Student: The target is the co-chaperone DjlA N-terminal domain-containing protein from Neisseriaceae.

Target sequence: MRTYASDSPEAMARIVCMCIMADSDIDASEFAELQPALYEAIGLNQQEFMTVLAHYLEDIVSDTQGQRINLLQPERVNTLLQEVNGRSERVNTLATALRICKSDNALNNAELALFRHIMQHWQLDLTDLEIEVSLA

Starting minibinder: SFDRKNLKFLFEKLSKISKKYVNDDSEDVNDFSSLFAKLASKFGGDDEEIREVVKELKDNDLDKDELEDLGDRLIEILDR

Co-folded model of the target and the binder:
């Protein structure tokens, strides 16, 4: 798993990539509508985001070495979370991921567990997210 | 919708990865076919040719050669 600078747009976008890959139900039309918000919140354009996504998947597959692909391995998740340390960066990252994953359907149990884990690790609660989403 | 060039870049990288790491084990092939189908569904927009490839990727009877052919088909569609 490659290393990004602390609080970099790439480190933040990789967390969003992880949340997208955990979500089984996002369709392309809803994701495309949220692309401008991704740029405004994270600071990456579409090409840069797709590069982060491609690198994230390459690193996971390379680390797996022919075993079953597990996108939500706890040690990997925690390693990615350690690269985002600023409170506003954490709120922006999680709020963006939630907006993208909050499509037509409720989050499934795996997605809920992931978001709860991130919130606990980053010491965020729903008040932090509701305030940020409302202001946006 | 995403730019076709950005999607082509994504699937070219993933096709190289799958050719290098996928064994002929049916579970490995299914893991990669599901990954390709998920990404094509999320980022491929309303393209009918991409939707047809997604339907084939979701068919759980693929072997490694069929996965590679479908990956190459996605890249070809995106290159047009």
């Amino acid at each position: 798993m490659r290393t990004y600078a602390s609080d970099s747009p790439e480190a933040m976008a990789r967390i969003v990539c992880m949340c997208i890959m955990a979500d089984s139900d996002i369709d392309a039309s809803e994701f495309a509508e949220l692309q401008p918000a991704l740029y405004e919140a994270i600071g990456l354009n579409q090409q840069e985001f797709m590069t982060v996504l491609a690198h994230y998947l390459e690193d996971i597959v390379s680390d797996t070495q022919g075993q079953r692909i597990n996108l939500l391995q706890p040690e990997r998740v925690n390693t990615l979370l350690q690269e985002v340390n600023g409170r506003s960066e954490r709120v922006n990252t999680l709020a963006t991921a939630l907006r993208i994953c909050k499509s037509d359907n409720a989050l499934n149990n795996a997605e809920l567990a992931l978001f709860r884990h991130i919130m606990q690790h980053w010491q965020l609660d729903l008040t932090d997210l509701e305030i940020e989403v409302s202001l946006a | 919708s995403f730019d076709r060039k950005n999607l082509k870049f994504l699937f070219e990288k993933l096709s190289k990865i799958s050719k290098k790491y996928v064994n002929d084990d049916s579970e490995d092939v299914n893991d990669f076919s599901s990954l390709f189908a998920k990404l094509a569904s999320k980022f491929g927009g309303d393209d009918e040719e991409i939707r047809e490839v997604v339907k084939e990727l979701k068919d759980n009877d693929l072997d490694k050669d069929e996965l590679e052919d479908l990956g190459d088909r996605l890249i070809e569609i995106l290159d047009r």

Tutor: All structures and outcomes here come from computed predictions of the interface, not from experiments.

Student: The first trial makes Ser1→Phe, Phe2→Gln and Asp31→Trp in the binder. Ser1 grazes target Ala32, Phe2 rests against target Phe31, Gln46 and Met50, and Asp31 forms a salt bridge with target Arg68. What happens?

Tutor: The variant is inferior by the score, and cannot be placed reliably on the target. Removing an aromatic contact and a charge pair may both hurt.

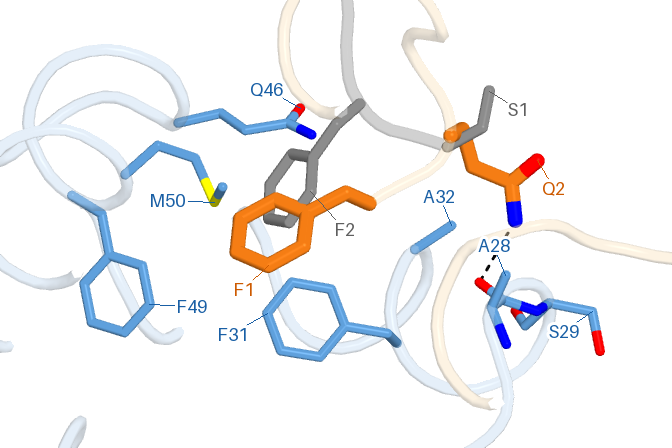
Phe2→Gln and Ser1→Phe near target Phe31, Ala32, Gln46 and Met50, with old side chains gray, new ones orange and target residues blue. Each close-up shows one of several predicted models, with close polar atoms joined by dashes; a bond that most other predictions lack is treated as absent in the text.

Student: What about Lys13→Gln, replacing a lysine that pairs with target Glu58?

Tutor: It is far superior by the score and becomes the best design so far. Gln13 lies against target Ala54, while binder Tyr21 gains a hydrogen bond to target Glu58. Exposed salt bridges often contribute little, and a shorter, neutral side chain may let the first helix settle better.

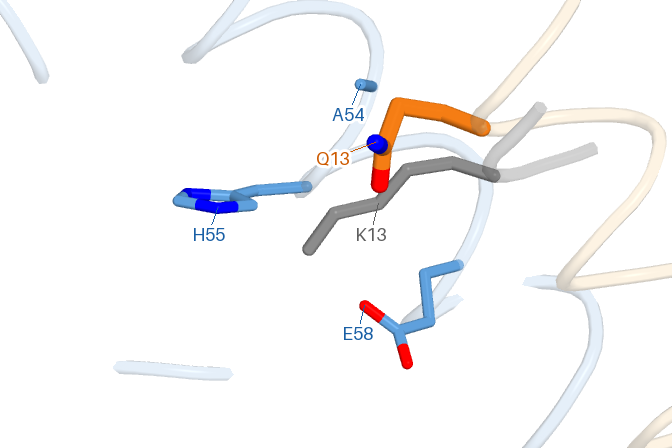
Lys13→Gln beside target Ala54, His55 and Glu58.

Student: Onto that go Asp28→Arg and Phe32→Met. Asp28 has no stable partner, and Phe32 touches target Val61.

Tutor: By the score this pair is superior, and both are kept. Arg28 hydrogen-bonds to the target backbone at Val61, Thr64 and Gln67, and Met32 meets target Ile69. Binder Glu27 also gains a salt bridge to target Arg68. Arginine's reach may help secure this loop, though neither change is tested alone.

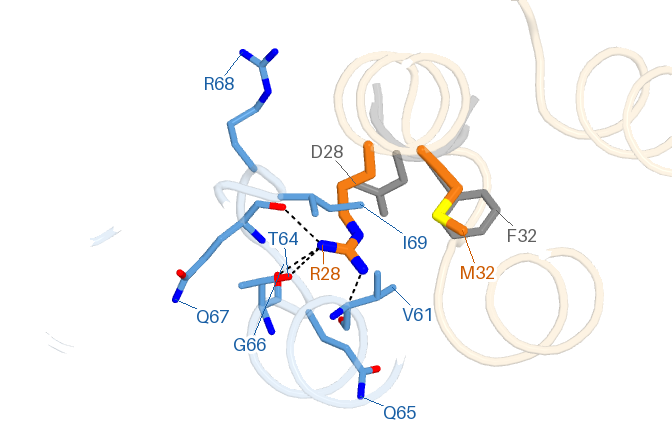
Asp28→Arg and Phe32→Met with target Val61, Thr64, Gln67 and Ile69.

Student: And Val22→Thr, where the binder's loop only brushes target Val61?

Tutor: The score is essentially unchanged, so valine stays. Thr22 makes no lasting contact, which suggests a peripheral position.

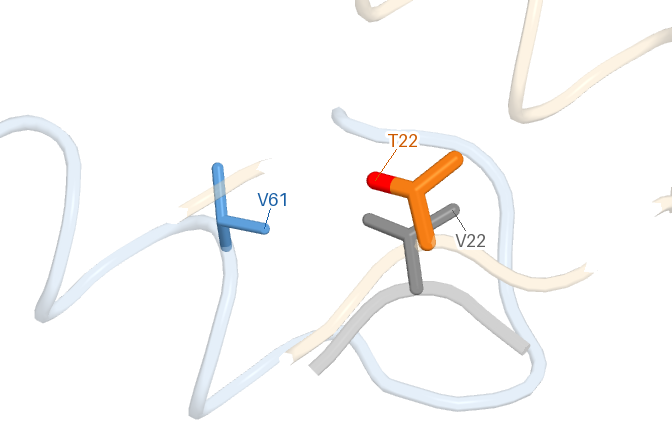
Val22→Thr near target Val61.

Student: Next come Asn6→Pro, Phe9→Trp and Asp46→Glu. Asn6 hydrogen-bonds to target Gln46, Phe9 touches target Met50, and Asp46 has no regular contact.

Tutor: Together they are superior by the score and join the best design so far. Pro6 sits against target Gln46 and Gln47, Trp9 covers target Met50, Thr51 and Ala54, and Glu46 reaches target Ser29. The larger ring plausibly buries more of the target helix, but any of the three could contribute.

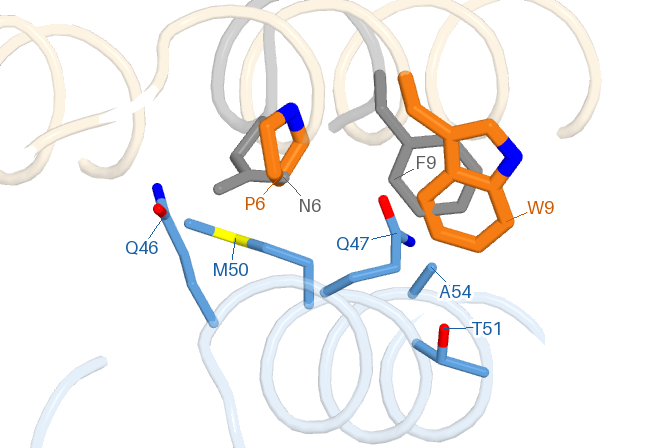
Asn6→Pro and Phe9→Trp along target Gln46, Gln47, Met50, Thr51 and Ala54.

Student: How do Tyr21→Phe, Lys38→Tyr and Phe43→Leu fare? Tyr21 contacts target Glu58, Val61 and Ser62. Lys38 hydrogen-bonds to the target backbone at Met21 and Asp23, and Phe43 nestles among target Phe31, Gln35, Met50 and Leu53.

Tutor: They are inferior by the score. The binder shifts, with Tyr38 against the target's Ile20 to Ile26 stretch and Leu43 against target Leu34 and Met50. Binder Glu27 loses its salt bridge. Shrinking residue 43 may loosen an anchor, though the other changes could also move the binder.

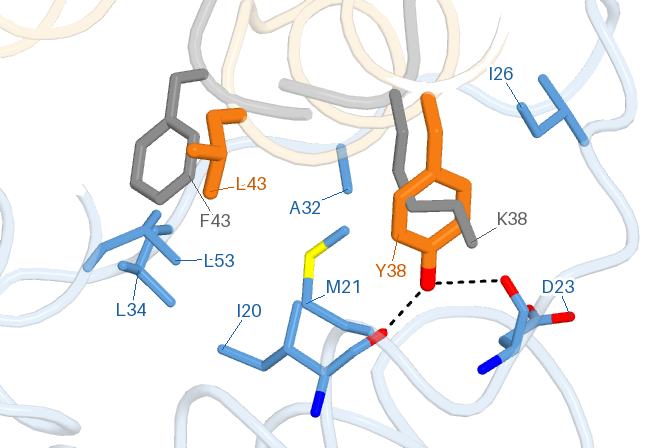
Lys38→Tyr and Phe43→Leu with target Ile20, Met21, Asp23, Leu34 and Leu53.

Student: Consider Leu14→Asp, Asp31→Trp and Glu46→Gln. Leu14 touches target Leu57, Asp31 holds target Arg68 and Ile69, and Glu46 meets target Ser29.

Tutor: That design is far inferior by the score. The binder moves, and none of the new residues keeps a stable contact. Likely costs are placing a charge beside a nonpolar leucine and removing an acidic partner of target Arg68.

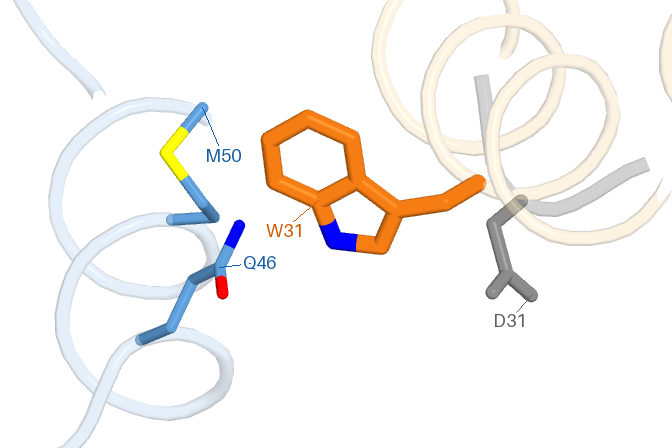
Asp31→Trp with target Gln46 and Met50, the old binder overlaid on the new pose.

Student: Does Ser41→Ala matter? The serine only skims target Ala28.

Tutor: It scores about the same and is not adopted. Alanine skims the same residue, so the hydroxyl seems dispensable.

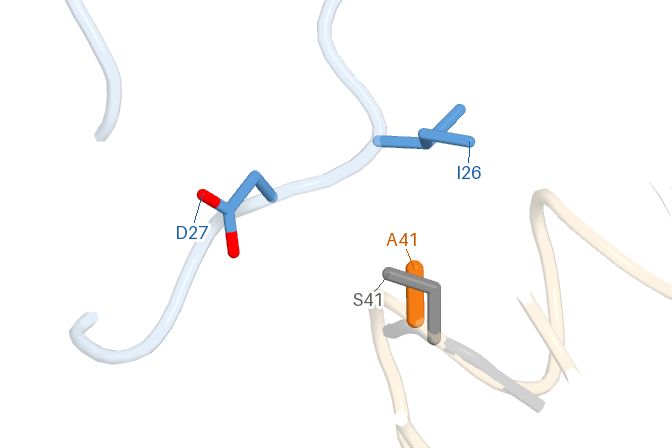
Ser41→Ala near target Ile26 and Asp27.

Student: Binder Leu35 lightly touches target Met21, Leu57, Val61, Ile69 and Leu71. What does Leu35→Ile do?

Tutor: The result is roughly level, and leucine remains. Ile35 fits more closely against target Met21 and Leu57, but those contacts bring no evident gain.

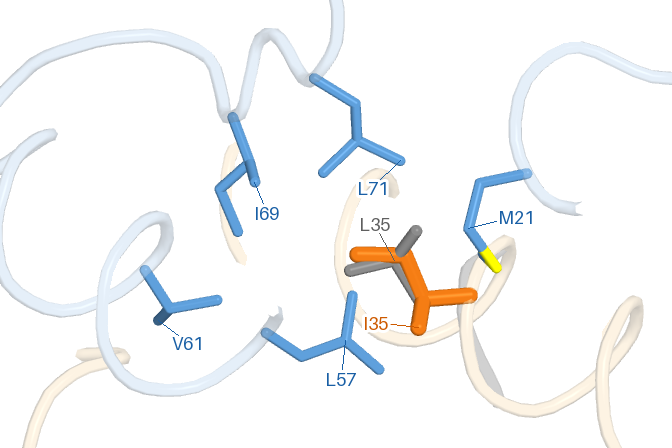
Leu35→Ile among target Met21, Leu57, Val61, Ile69 and Leu71.

Student: Now Asp3→Glu, Asn30→Glu and Asp31→Glu. Asp3's backbone hydrogen-bonds to target Gln46, Asn30 grazes target Arg68, and Asp31 pairs with that arginine.

Tutor: By the score, these are inferior. Glu3 keeps the backbone bond, and Glu30 finds no partner. Glu31 still touches target Arg68 and Ile69 but lacks the salt bridge, so the shorter aspartate may position its charge better.

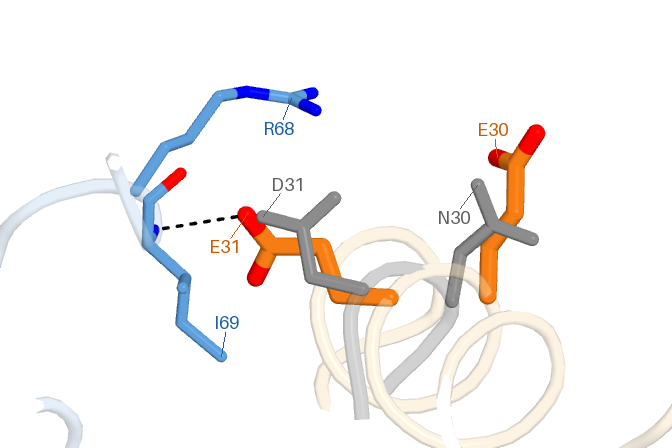
Asp31→Glu and Asn30→Glu beside target Arg68 and Ile69.

Student: What of Glu27→Tyr and Met32→Glu? Glu27 has its salt bridge to target Arg68, and Met32 leans on target Ile69.

Tutor: This pair comes out inferior by the score. Tyr27 touches the arginine without pairing charges, and Glu32 hardly reaches the isoleucine. The loop probably prefers an acid near its arginine and something nonpolar near its isoleucine.

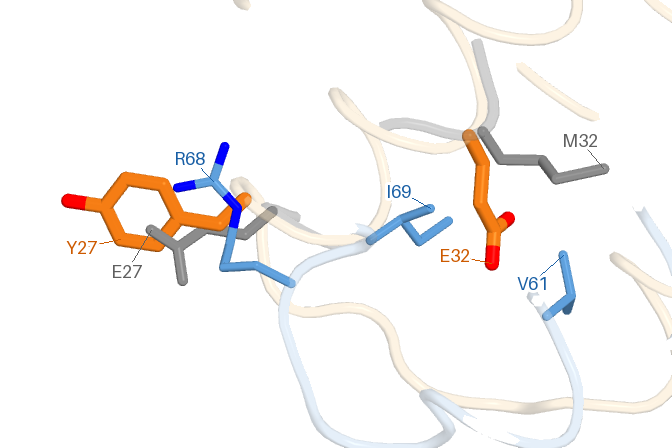
Glu27→Tyr and Met32→Glu with target Val61, Arg68 and Ile69.

Student: Another trial combines Trp9→Met, Glu27→Gln and Phe43→Ala. Both rings contact target Met50 and nearby residues, while Glu27 pairs with target Arg68.

Tutor: It is inferior by the score to the best design so far. Met9 merely brushes target Gln47, Gln27 forms no salt bridge, and Ala43 retains only target Phe31. Reduced nonpolar burial and the lost charge pair could each be responsible.

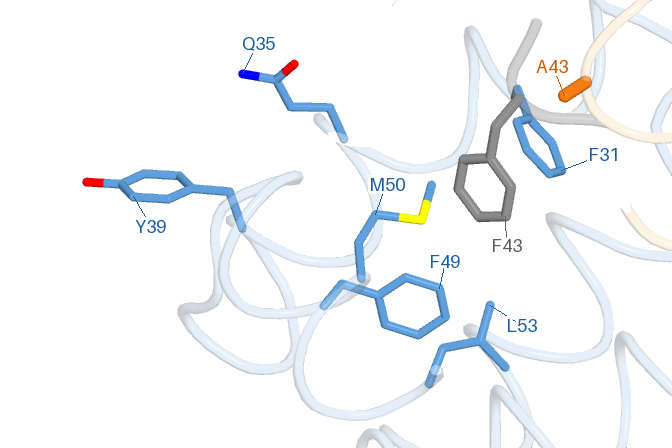
Phe43→Ala among target Phe31, Gln35, Met50 and Leu53.

Student: And Asp3→Gly, Leu39→Trp and Glu46→Met? Asp3 has its backbone bond to target Gln46, Leu39 contacts target Met21 and Leu53, and Glu46 touches target Ser29.

Tutor: By the score, the combination is far inferior. Gly3 and Met46 lose those contacts, whereas Trp39 keeps both partners and adds target Ile20. Tryptophan may crowd the interface, or glycine may loosen the binder's opening loop, but the contacts don't settle it.

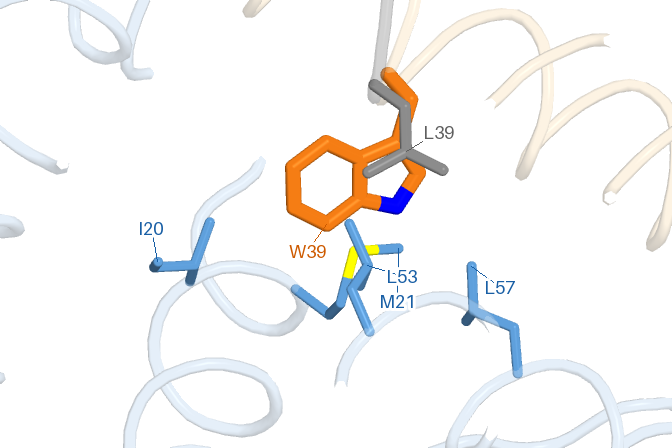
Leu39→Trp with target Ile20, Met21, Leu53 and Leu57.

Student: Take Leu14→Tyr, Tyr21→Gln and Leu35→Arg. Leu14 meets target Leu57, Tyr21 lies over target Glu58, Val61 and Ser62, and Leu35 loosely faces the nonpolar patch around target Met21.

Tutor: This variant is far inferior by the score, and no dependable arrangement of the complex emerges. Burying arginine in that patch would probably be costly, though the other changes may also disrupt the fit.

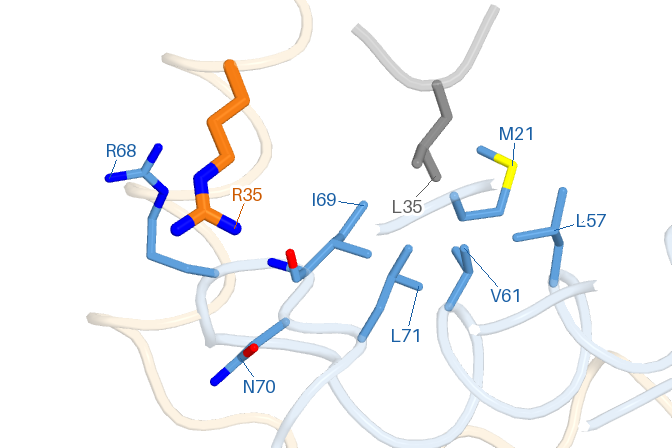
Leu35→Arg near target Met21, Leu57, Ile69 and Leu71, the variant overlaid on the earlier design's pose.

Student: What follows from Phe2→Leu, Leu10→Phe and Leu35→Phe? Phe2 now only grazes target Gln35 and Gln46, Leu10 contacts target Met50, Leu53 and Ala54, and Leu35 faces that same patch.

Tutor: The score barely moves, so none is kept. Leu2 touches target Gln46, Phe10 retains leucine's partners, and Phe35 meets target Met21, Ile69 and Leu71. Binder positions 10 and 35 appear to tolerate larger nonpolar groups.

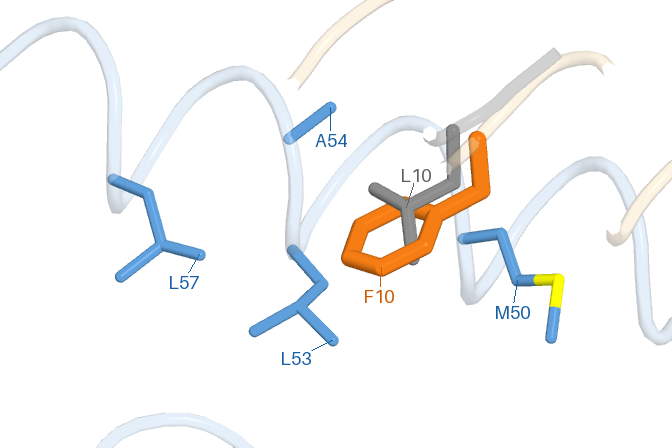
Leu10→Phe against target Met50, Leu53, Ala54 and Leu57.

Student: How about Tyr21→Phe, Arg28→Glu and Lys42→Met? Tyr21 covers target Glu58, Val61 and Ser62, and Arg28 bonds to the backbone around target Thr64. Lys42 touches target Ile20, Ile26 and Phe31 and bonds to the backbone of target Asp23.

Tutor: It is about even by the score, and the best design so far stands. Phe21 keeps target Val61 and Ser62, Glu28 touches only target Gly66, and Met42 keeps lysine's nonpolar contacts. The lost hydrogen bonds, and binder Glu27's salt bridge, which also disappears, may matter less than they seem to.

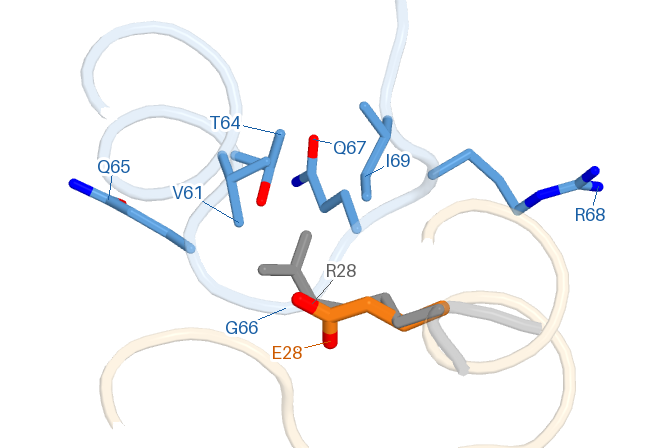
Arg28→Glu beside target Val61, Thr64, Gly66 and Gln67.

Student: And Leu7→Val, where leucine just brushes target Met50?

Tutor: There is no real difference by the score, so leucine stays. Val7 only grazes target Gln46 and Met50, consistent with a position at the rim.

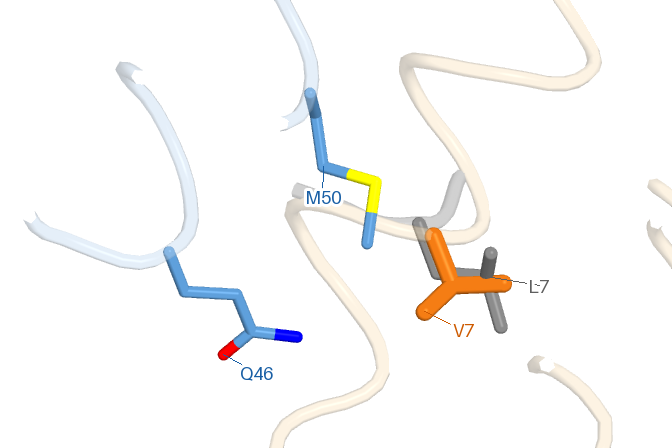
Leu7→Val near target Gln46 and Met50.

Student: Which design is best overall?

Tutor: The one carrying Asn6→Pro, Phe9→Trp, Lys13→Gln, Asp28→Arg, Phe32→Met and Asp46→Glu. It is far superior to the start by the score, and its interface is predicted with confidence.

Its sequence: SFDRKPLKWLFEQLSKISKKYVNDDSERVNDMSSLFAKLASKFGGEDEEIREVVKELKDNDLDKDELEDLGDRLIEILDR

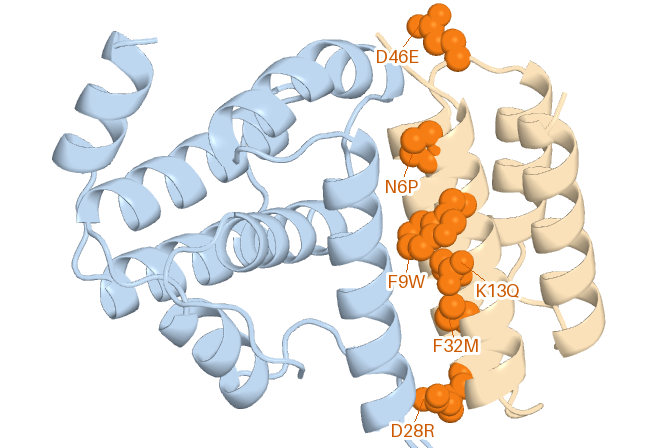
The whole final complex, with the target pale blue, the binder pale orange and side chains that differ from the start as orange spheres.

Student: So what does this target want from a binder?

Tutor: The predictions favor a nonpolar face spread over two helices. On the first, binder Trp9, Leu10, Leu14, Ile17 and Tyr21 follow the target helix from Met50 to Ser62. Among them, neutral glutamine is preferred to lysine at position 13, the only gain traced to a single change. On the second, binder Leu39 and an aromatic Phe43 cover target Met21, Phe31, Met50 and Leu53, while position 35 accepts leucine, isoleucine or phenylalanine.

At the target's Arg68 and Ile69 loop, the predictions favor aspartate at binder position 31, a nonpolar residue at 32 and, less certainly, glutamate at 27. Binder Arg28 offers hydrogen bonds to the target backbone but appears replaceable. Rim positions 7, 22 and 41 make little difference with the changes tried.

The cautions are inferences from combined changes. The predictions argue against charges at binder positions 14 and 35, smaller side chains at 9 and 43, tryptophan at 39, and replacing Asp31, even with glutamate.